Student: The target is the small subunit of acetolactate synthase from Actinomycetes, possibly just one domain: MVARQLALIKVRTGAGTRGQVIEAVNLFRANIIDVSTESLTIEATGTQEKLEALLRVLEPYGICETVQSGVVALSRGPKGMTNSK
The starting binder is this nanobody: QVQLVESGGGLVQAGGSLRLSCAASESLDNGVPMGWFRQAPGPEREFVATIDIADGSTYYRNSVKGRFTISRDNAKNTVYLQMNNMKPEDTAVYYCAAARYDSSSRYSPNLYWGQGTQVTVSS

Co-folded model of the target and the binder:
Amino acid sequence: MVARQLALIKVRTGAGTRGQVIEAVNLFRANIIDVSTESLTIEATGTQEKLEALLRVLEPYGICETVQSGVVALSRGPKGMTNSK
Amino acid sequence: QVQLVESGGGLVQAGGSLRLSCAASESLDNGVPMGWFRQAPGPEREFVATIDIADGSTYYRNSVKGRFTISRDNAKNTVYLQMNNMKPEDTAVYYCAAARYDSSSRYSPNLYWGQGTQVTVSS
């Protein structure tokens, strides 16, 4: 089974911390989807363990808000494929 | 506390290759990426590559795609950066990074960094 969740994370950033937050975003293969003078909004997908680790890394900067999807999953391999008829 | 030790830097001619290694003092098994950043003379450290330790997924800065390859050896707690077709623009101090939350120490850093290894590409 392959499974993923999506998270959106709004993180407080000041002039002195924005670079550190961006380093974490890149290390986790996340994306910045909104930028303001006081915050970055981050989109990340992955396993629950990966998203929990990212949230813990970002926590000291100040998480303003976060939302997570439910898990989406498919069977591995060709099982469940629909034949064209 | 995680310690990261880089090795493999040095001087190489343009078009040449180097392989960097980063050994971690502990197993980093669960949802923890490792990666490489670099810093040329100047204030900013830039992202180079990352690998997810759990599933092996990789991600690269656009300017190094097709030239650099990040890989891992979980048995040795080691991540490698194979750098091919090197250019003078690749000259920098290369840093290994790993994300870790250590619940046993509230004062541990959110990201762990190695000491860096110098890479110099001559024209």
Where does it sit?

Tutor: On a mostly helical patch, where the target's hydrophobic Leu27, Phe28 and Val57 lie among charged residues such as Glu23, Arg29 and Arg56. Numbering runs sequentially along each chain, without an antibody scheme. All structures and outcomes here are computed predictions, untested by experiment.

Student: The first step is P33F+L111F. The binder's Pro33, in CDR1, rests on the target's Leu27 and Phe28, and Leu111, in CDR3, on Glu23 and Val57. Is affinity gained or lost?

Tutor: Predicted affinity falls sharply, so the start remains our baseline, the best design so far. No reliable pose emerges. Two aromatic rings may overfill the contact.

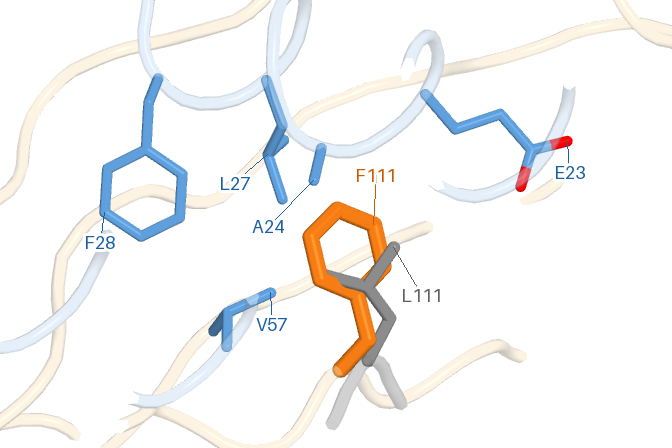
L111F laid onto the earlier pose near target Leu27, Phe28 and Val57, with old side chains gray, new ones orange and target residues blue. The close-ups each come from a single predicted structure, whose polar contacts are dashed; a bond that most other predictions lack is treated as absent in the text.

Student: In M34V+D52S, CDR1's Met34 grazes the target's Leu27 and CDR2's Asp52 grazes Lys50. Does the variant bind more tightly?

Tutor: No, far less tightly in the prediction, with no dependable pose. Losing a negative charge near Lys50 could matter, as could disturbing the usually inward-facing Met34.

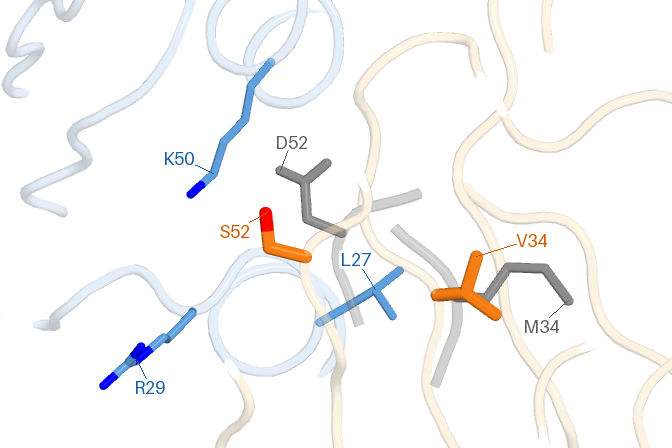
M34V and D52S with target Leu27, Arg29 and Lys50.

Student: Next is N30H+S57Y+A99M. The binder's Asn30 brushes Glu49, Ser57 hydrogen-bonds to Arg29, and Ala99 sits against Phe28. What is the net effect?

Tutor: A predicted loss, and the pose is uncertain. Ser57's hydrogen bond may be missed, or methionine may be too long at 99.

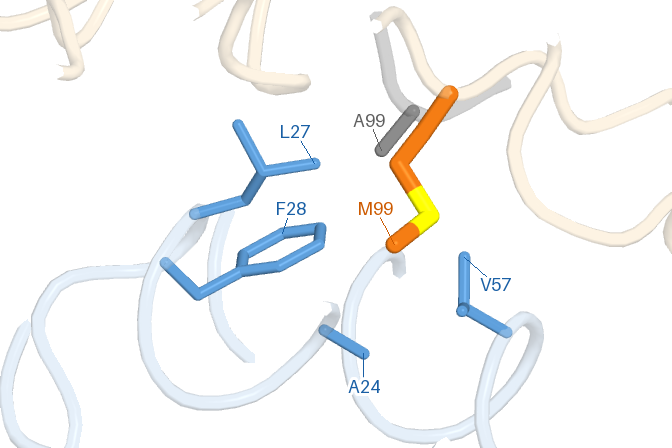
A99M with target Leu27, Phe28 and Val57.

Student: Does N30Y+M34Y+T50V favour binding? Asn30 and Met34 make only glancing contacts, while CDR2's Thr50 packs on the target's Leu27 and hydrogen-bonds to its backbone.

Tutor: The model disfavours it. Val50 touches Leu27 and Arg29 but has no hydroxyl for that bond, a plausible cost. Neither new tyrosine adds much contact, and the binder's Tyr101 shifts from Arg56 to Glu49.

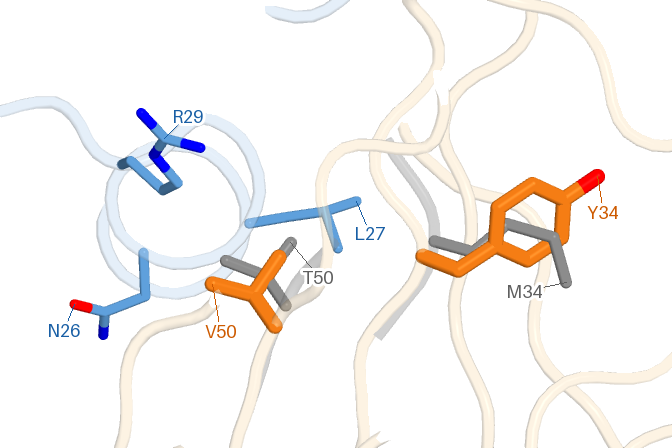
T50V and M34Y with target Asn26, Leu27 and Arg29.

Student: Before I order G31R+Y59V+N110S, does it hurt binding? The binder's Gly31 skims Glu49 and Lys50, Tyr59 lies on Arg29, and Asn110 skims Val57 and Tyr61.

Tutor: No, it's predicted to be essentially neutral, so the baseline stays. Arg31 meets Glu49, Val59 keeps Arg29, and Ser110 packs on Val57 and Tyr61, hydrogen-bonding to the latter. Extra contacts needn't bring a gain.

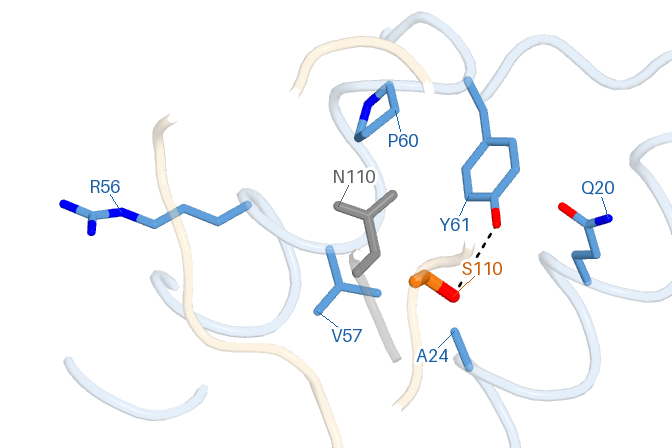
N110S with target Arg56, Val57 and Tyr61.

Student: Is the binder worse after P33V+Y101M? Pro33 covers the target's Leu27 and Phe28, and CDR3's Tyr101 leans on Arg56.

Tutor: No, it's predicted to bind far better and becomes the baseline. Val33 keeps both partners, while Met101 lies along Glu49, Glu52 and Ala53. Flexible methionine may fit that helix better, and valine may relax CDR1, but their contributions aren't separable.

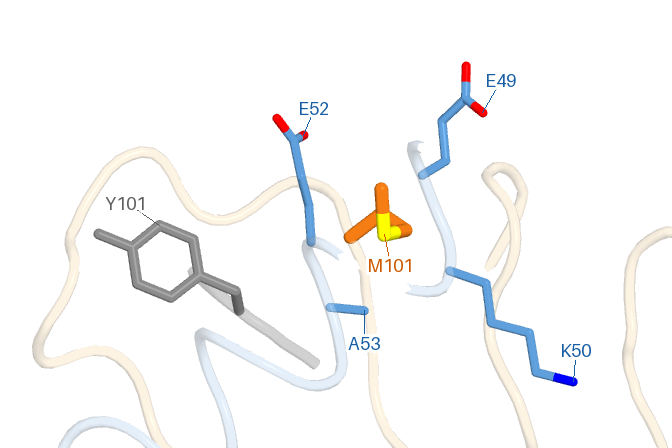
Y101M with target Glu49, Glu52 and Ala53, the old binder laid onto the new pose.

Student: Does D55E+S103I gain or lose affinity? CDR2's Asp55 forms a salt bridge with the target's Arg4, and CDR3's Ser103 has no lasting contact.

Tutor: It gains predicted affinity, and both substitutions carry forward. Glu55 keeps the bridge, perhaps reaching more comfortably, while Ile103 stays off the target. The contacts don't settle which helps.

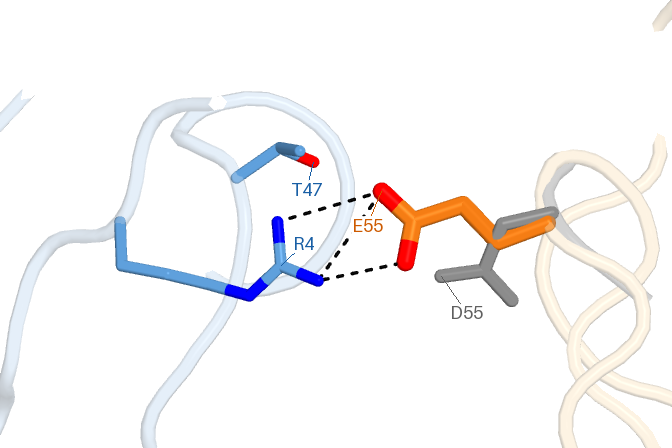
D55E with target Arg4 and Thr47.

Student: The binder's Tyr59 rests on Arg29, and Ser105 makes a backbone hydrogen bond to Arg56. Does Y59F+S105L bind more tightly?

Tutor: No, about as tightly by prediction, so it isn't kept. Phe59 still meets Arg29, suggesting the hydroxyl is dispensable. Leu105 loses touch with the target, but the binder's Asn110 gains a hydrogen bond to Tyr61, possibly compensating.

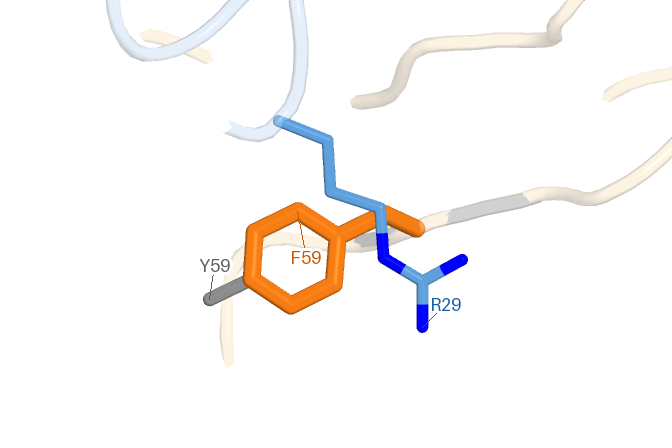
Y59F with target Arg29.

Student: What is the net effect of D52L+S105D? In this baseline Asp52 forms a salt bridge with the target's Lys50, and Ser105 bonds to Arg56.

Tutor: A large predicted loss, with no trustworthy pose. Leucine cannot pair with Lys50, my main suspicion, though Asp105 may contribute.

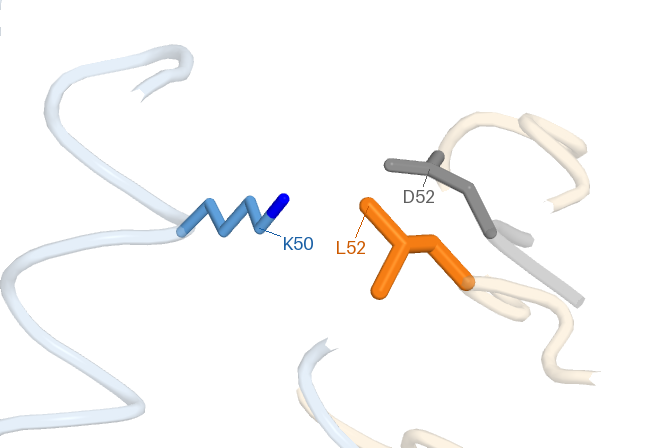
D52L with target Lys50.

Student: Does R106P+N110S favour binding or disfavour it? In CDR3, Arg106 has no steady partner, and Asn110 just reaches the target's Arg56 and Val57.

Tutor: Neither, the prediction suggests, and the baseline stands. Pro106 grazes Arg56, and Ser110 settles against Arg56 and Val57. This edge seems tolerant.

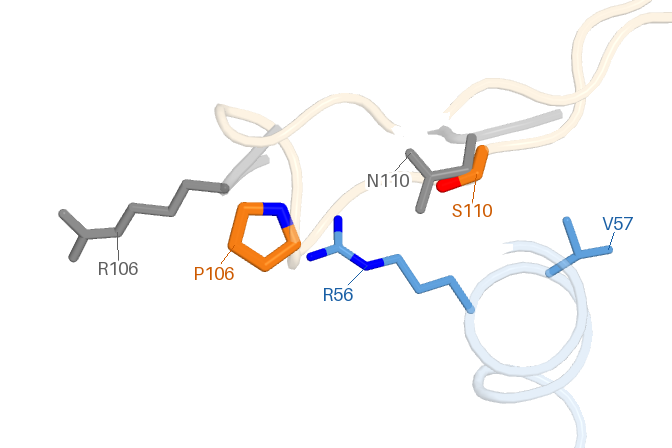
N110S and R106P with target Arg56 and Val57.

Student: Would V33I+Y59Q+M101L hurt binding? The binder's Val33 contacts Leu27 and Phe28, Tyr59 contacts Arg29, and Met101 contacts Glu52, Ala53 and Arg56.

Tutor: No, it's computed to be about neutral, and isn't adopted. Ile33 moves to Phe28 and Arg29, Leu101 to Phe28 and Lys50, and Gln59 stays on Arg29. The binder's Thr50 trades its bond to Leu27 for one to Arg29. Apparently this shifted fit serves equally well.

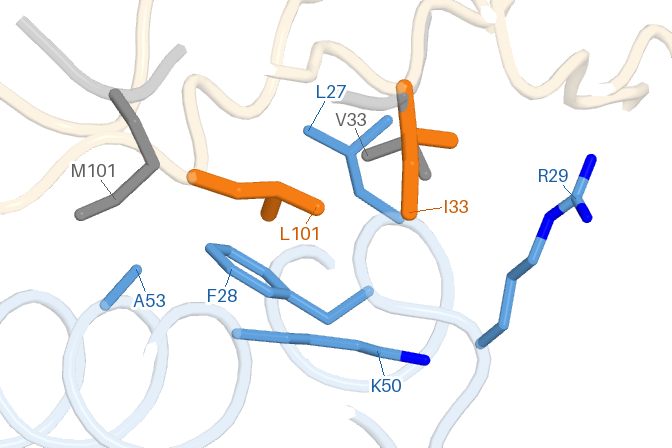
M101L and V33I with target Leu27, Phe28, Arg29 and Lys50, the old binder laid onto the new pose.

Student: Is the binder worse after G35Y+Y59D? Its Gly35 lightly touches the target's Leu27, and Tyr59 lies on Arg29.

Tutor: Yes, predicted binding is much worse, and no convincing pose appears. Position 59 has accepted several replacements, so I suspect Tyr35 crowds Leu27, though a charge at 59 may also hurt.

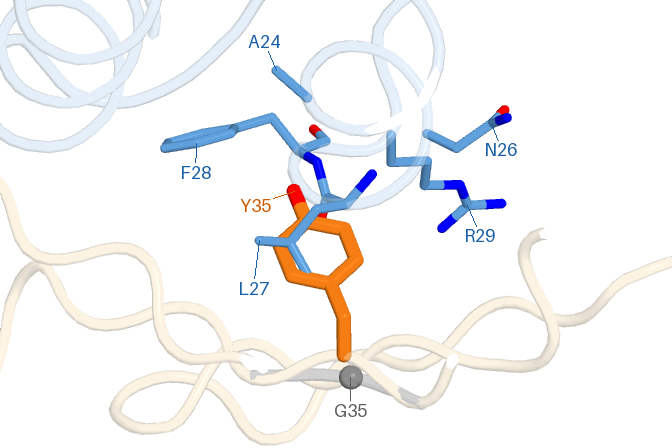
G35Y laid onto the earlier pose, with target Asn26, Leu27 and Phe28.

Student: V33P+I103S restores two starting residues. Val33 sits on the target's Leu27 and Phe28, and Ile103 has no regular partner. Is affinity gained or lost?

Tutor: Lost, according to the model. Pro33 keeps both partners and Ser103 stays clear, but the binder's Val32 leaves Lys50 and Ala53, and Asp52 loses its bridge to Lys50. Proline may reshape CDR1, although position 103 could act indirectly.

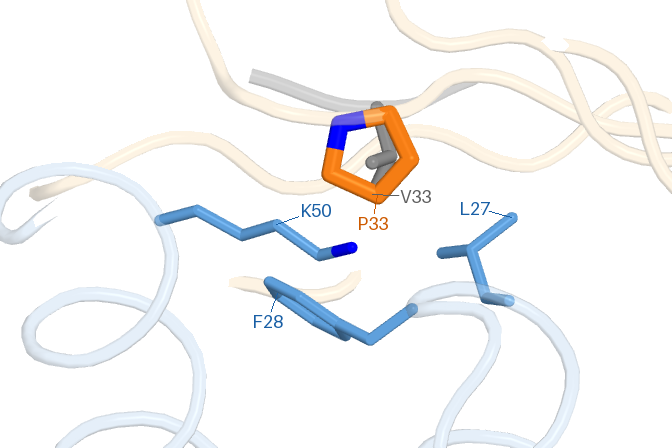
V33P with target Leu27, Phe28 and Lys50.

Student: Does D52P+T58N+A99G bind more tightly? The binder's Asp52 pairs with Lys50, Thr58 brushes Arg29, and Ala99 touches Phe28.

Tutor: No, predicted binding is far weaker, without a credible pose. Proline removes the charge and glycine removes the methyl facing Phe28, and either could be costly. Asp52 has now been replaced in three large losses, though never alone.

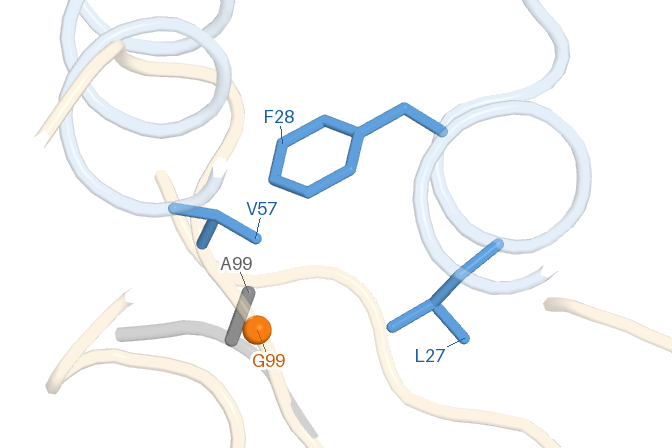
A99G laid onto the earlier pose, with target Leu27, Phe28 and Val57.

Student: What is the net effect of D29S+G31I+A99V? CDR1's Asp29 and Gly31 make no steady contact, and Ala99 meets the target's Phe28.

Tutor: A predicted gain, making this the baseline. Val99 reaches both Phe28 and Val57, although the binder's Met101 leaves Glu52 and Ala53. Valine may fill a space too small for methionine. Ser29 and Ile31 stay off the target but could help through loop shape.

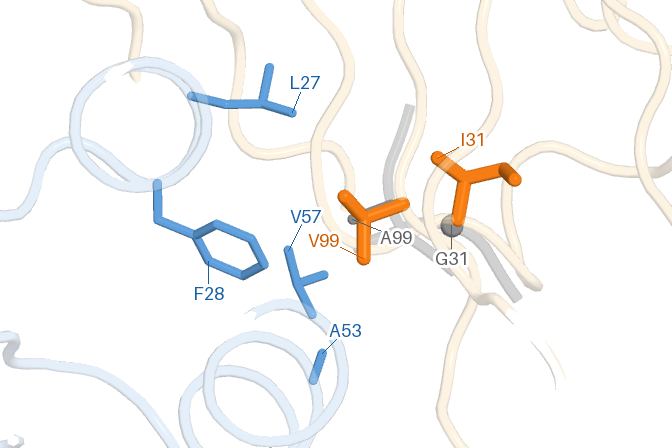
A99V and G31I with target Leu27, Phe28, Ala53 and Val57.

Student: Does E55R+S108T favour binding? The binder's Glu55 bridges to Arg4, and Ser108 grazes Arg56.

Tutor: The prediction strongly disfavours it. Arg55 puts a positive charge beside the target's Arg4, so repulsion is the likely cause, while Thr108 still only grazes Arg56. The binder also loses Arg45's salt bridge to Glu23 and Ser105's bond to Arg56.

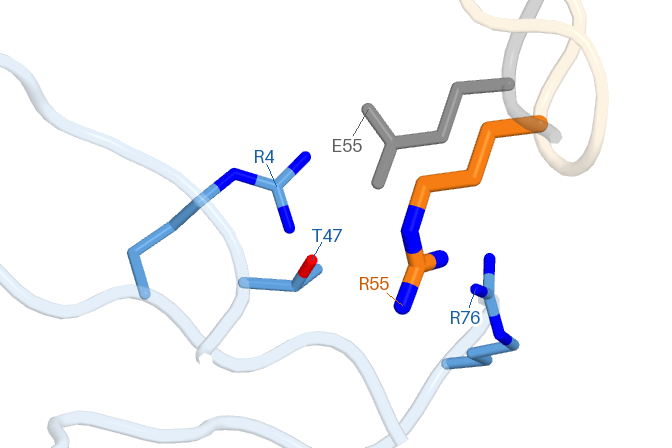
E55R with target Arg4, Thr47 and Arg76.

Student: Which design is best overall?

Tutor: The one combining D29S+G31I+P33V+D55E+A99V+Y101M+S103I, predicted to bind far better than the start, with a confidently modelled interface: QVQLVESGGGLVQAGGSLRLSCAASESLSNIVVMGWFRQAPGPEREFVATIDIAEGSTYYRNSVKGRFTISRDNAKNTVYLQMNNMKPEDTAVYYCAAVRMDISSRYSPNLYWGQGTQVTVSS

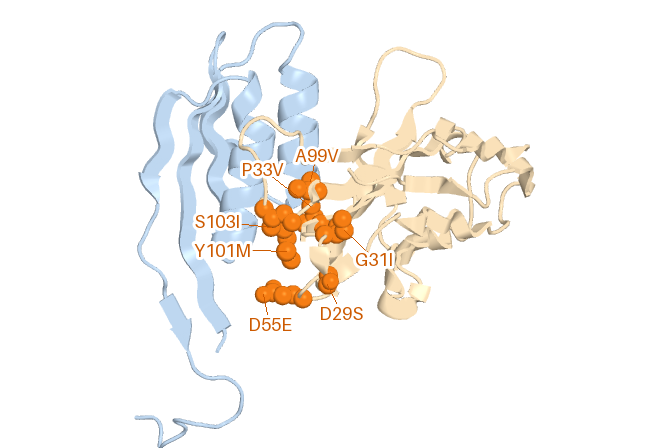
The whole final complex, target pale blue and binder pale orange, with side chains that differ from the start as orange spheres.

Student: So what does this target want from a binder?

Tutor: The predictions favour modest hydrophobic side chains over its Leu27, Phe28 and Val57, supplied by the binder's Val33, Val99 and Leu111, with flexible Met101 beside Glu49. The framework's Phe37, Phe47 and Trp113 cover the stretch from Glu23 to Leu27, and Thr50 bonds to Leu27's backbone.

Around that core they favour opposite charges: the binder's Asp52 for Lys50, Glu55 for Arg4, Asp102 for Arg56 and Arg45 for Glu23. Binder positions 59 and 110 look more forgiving.

They argue against aromatic bulk at 33, 35 or 111, glycine or methionine at 99, losing the acid at 52, and a positive charge at 55. Since substitutions always come in groups here, each single-position preference remains an inference.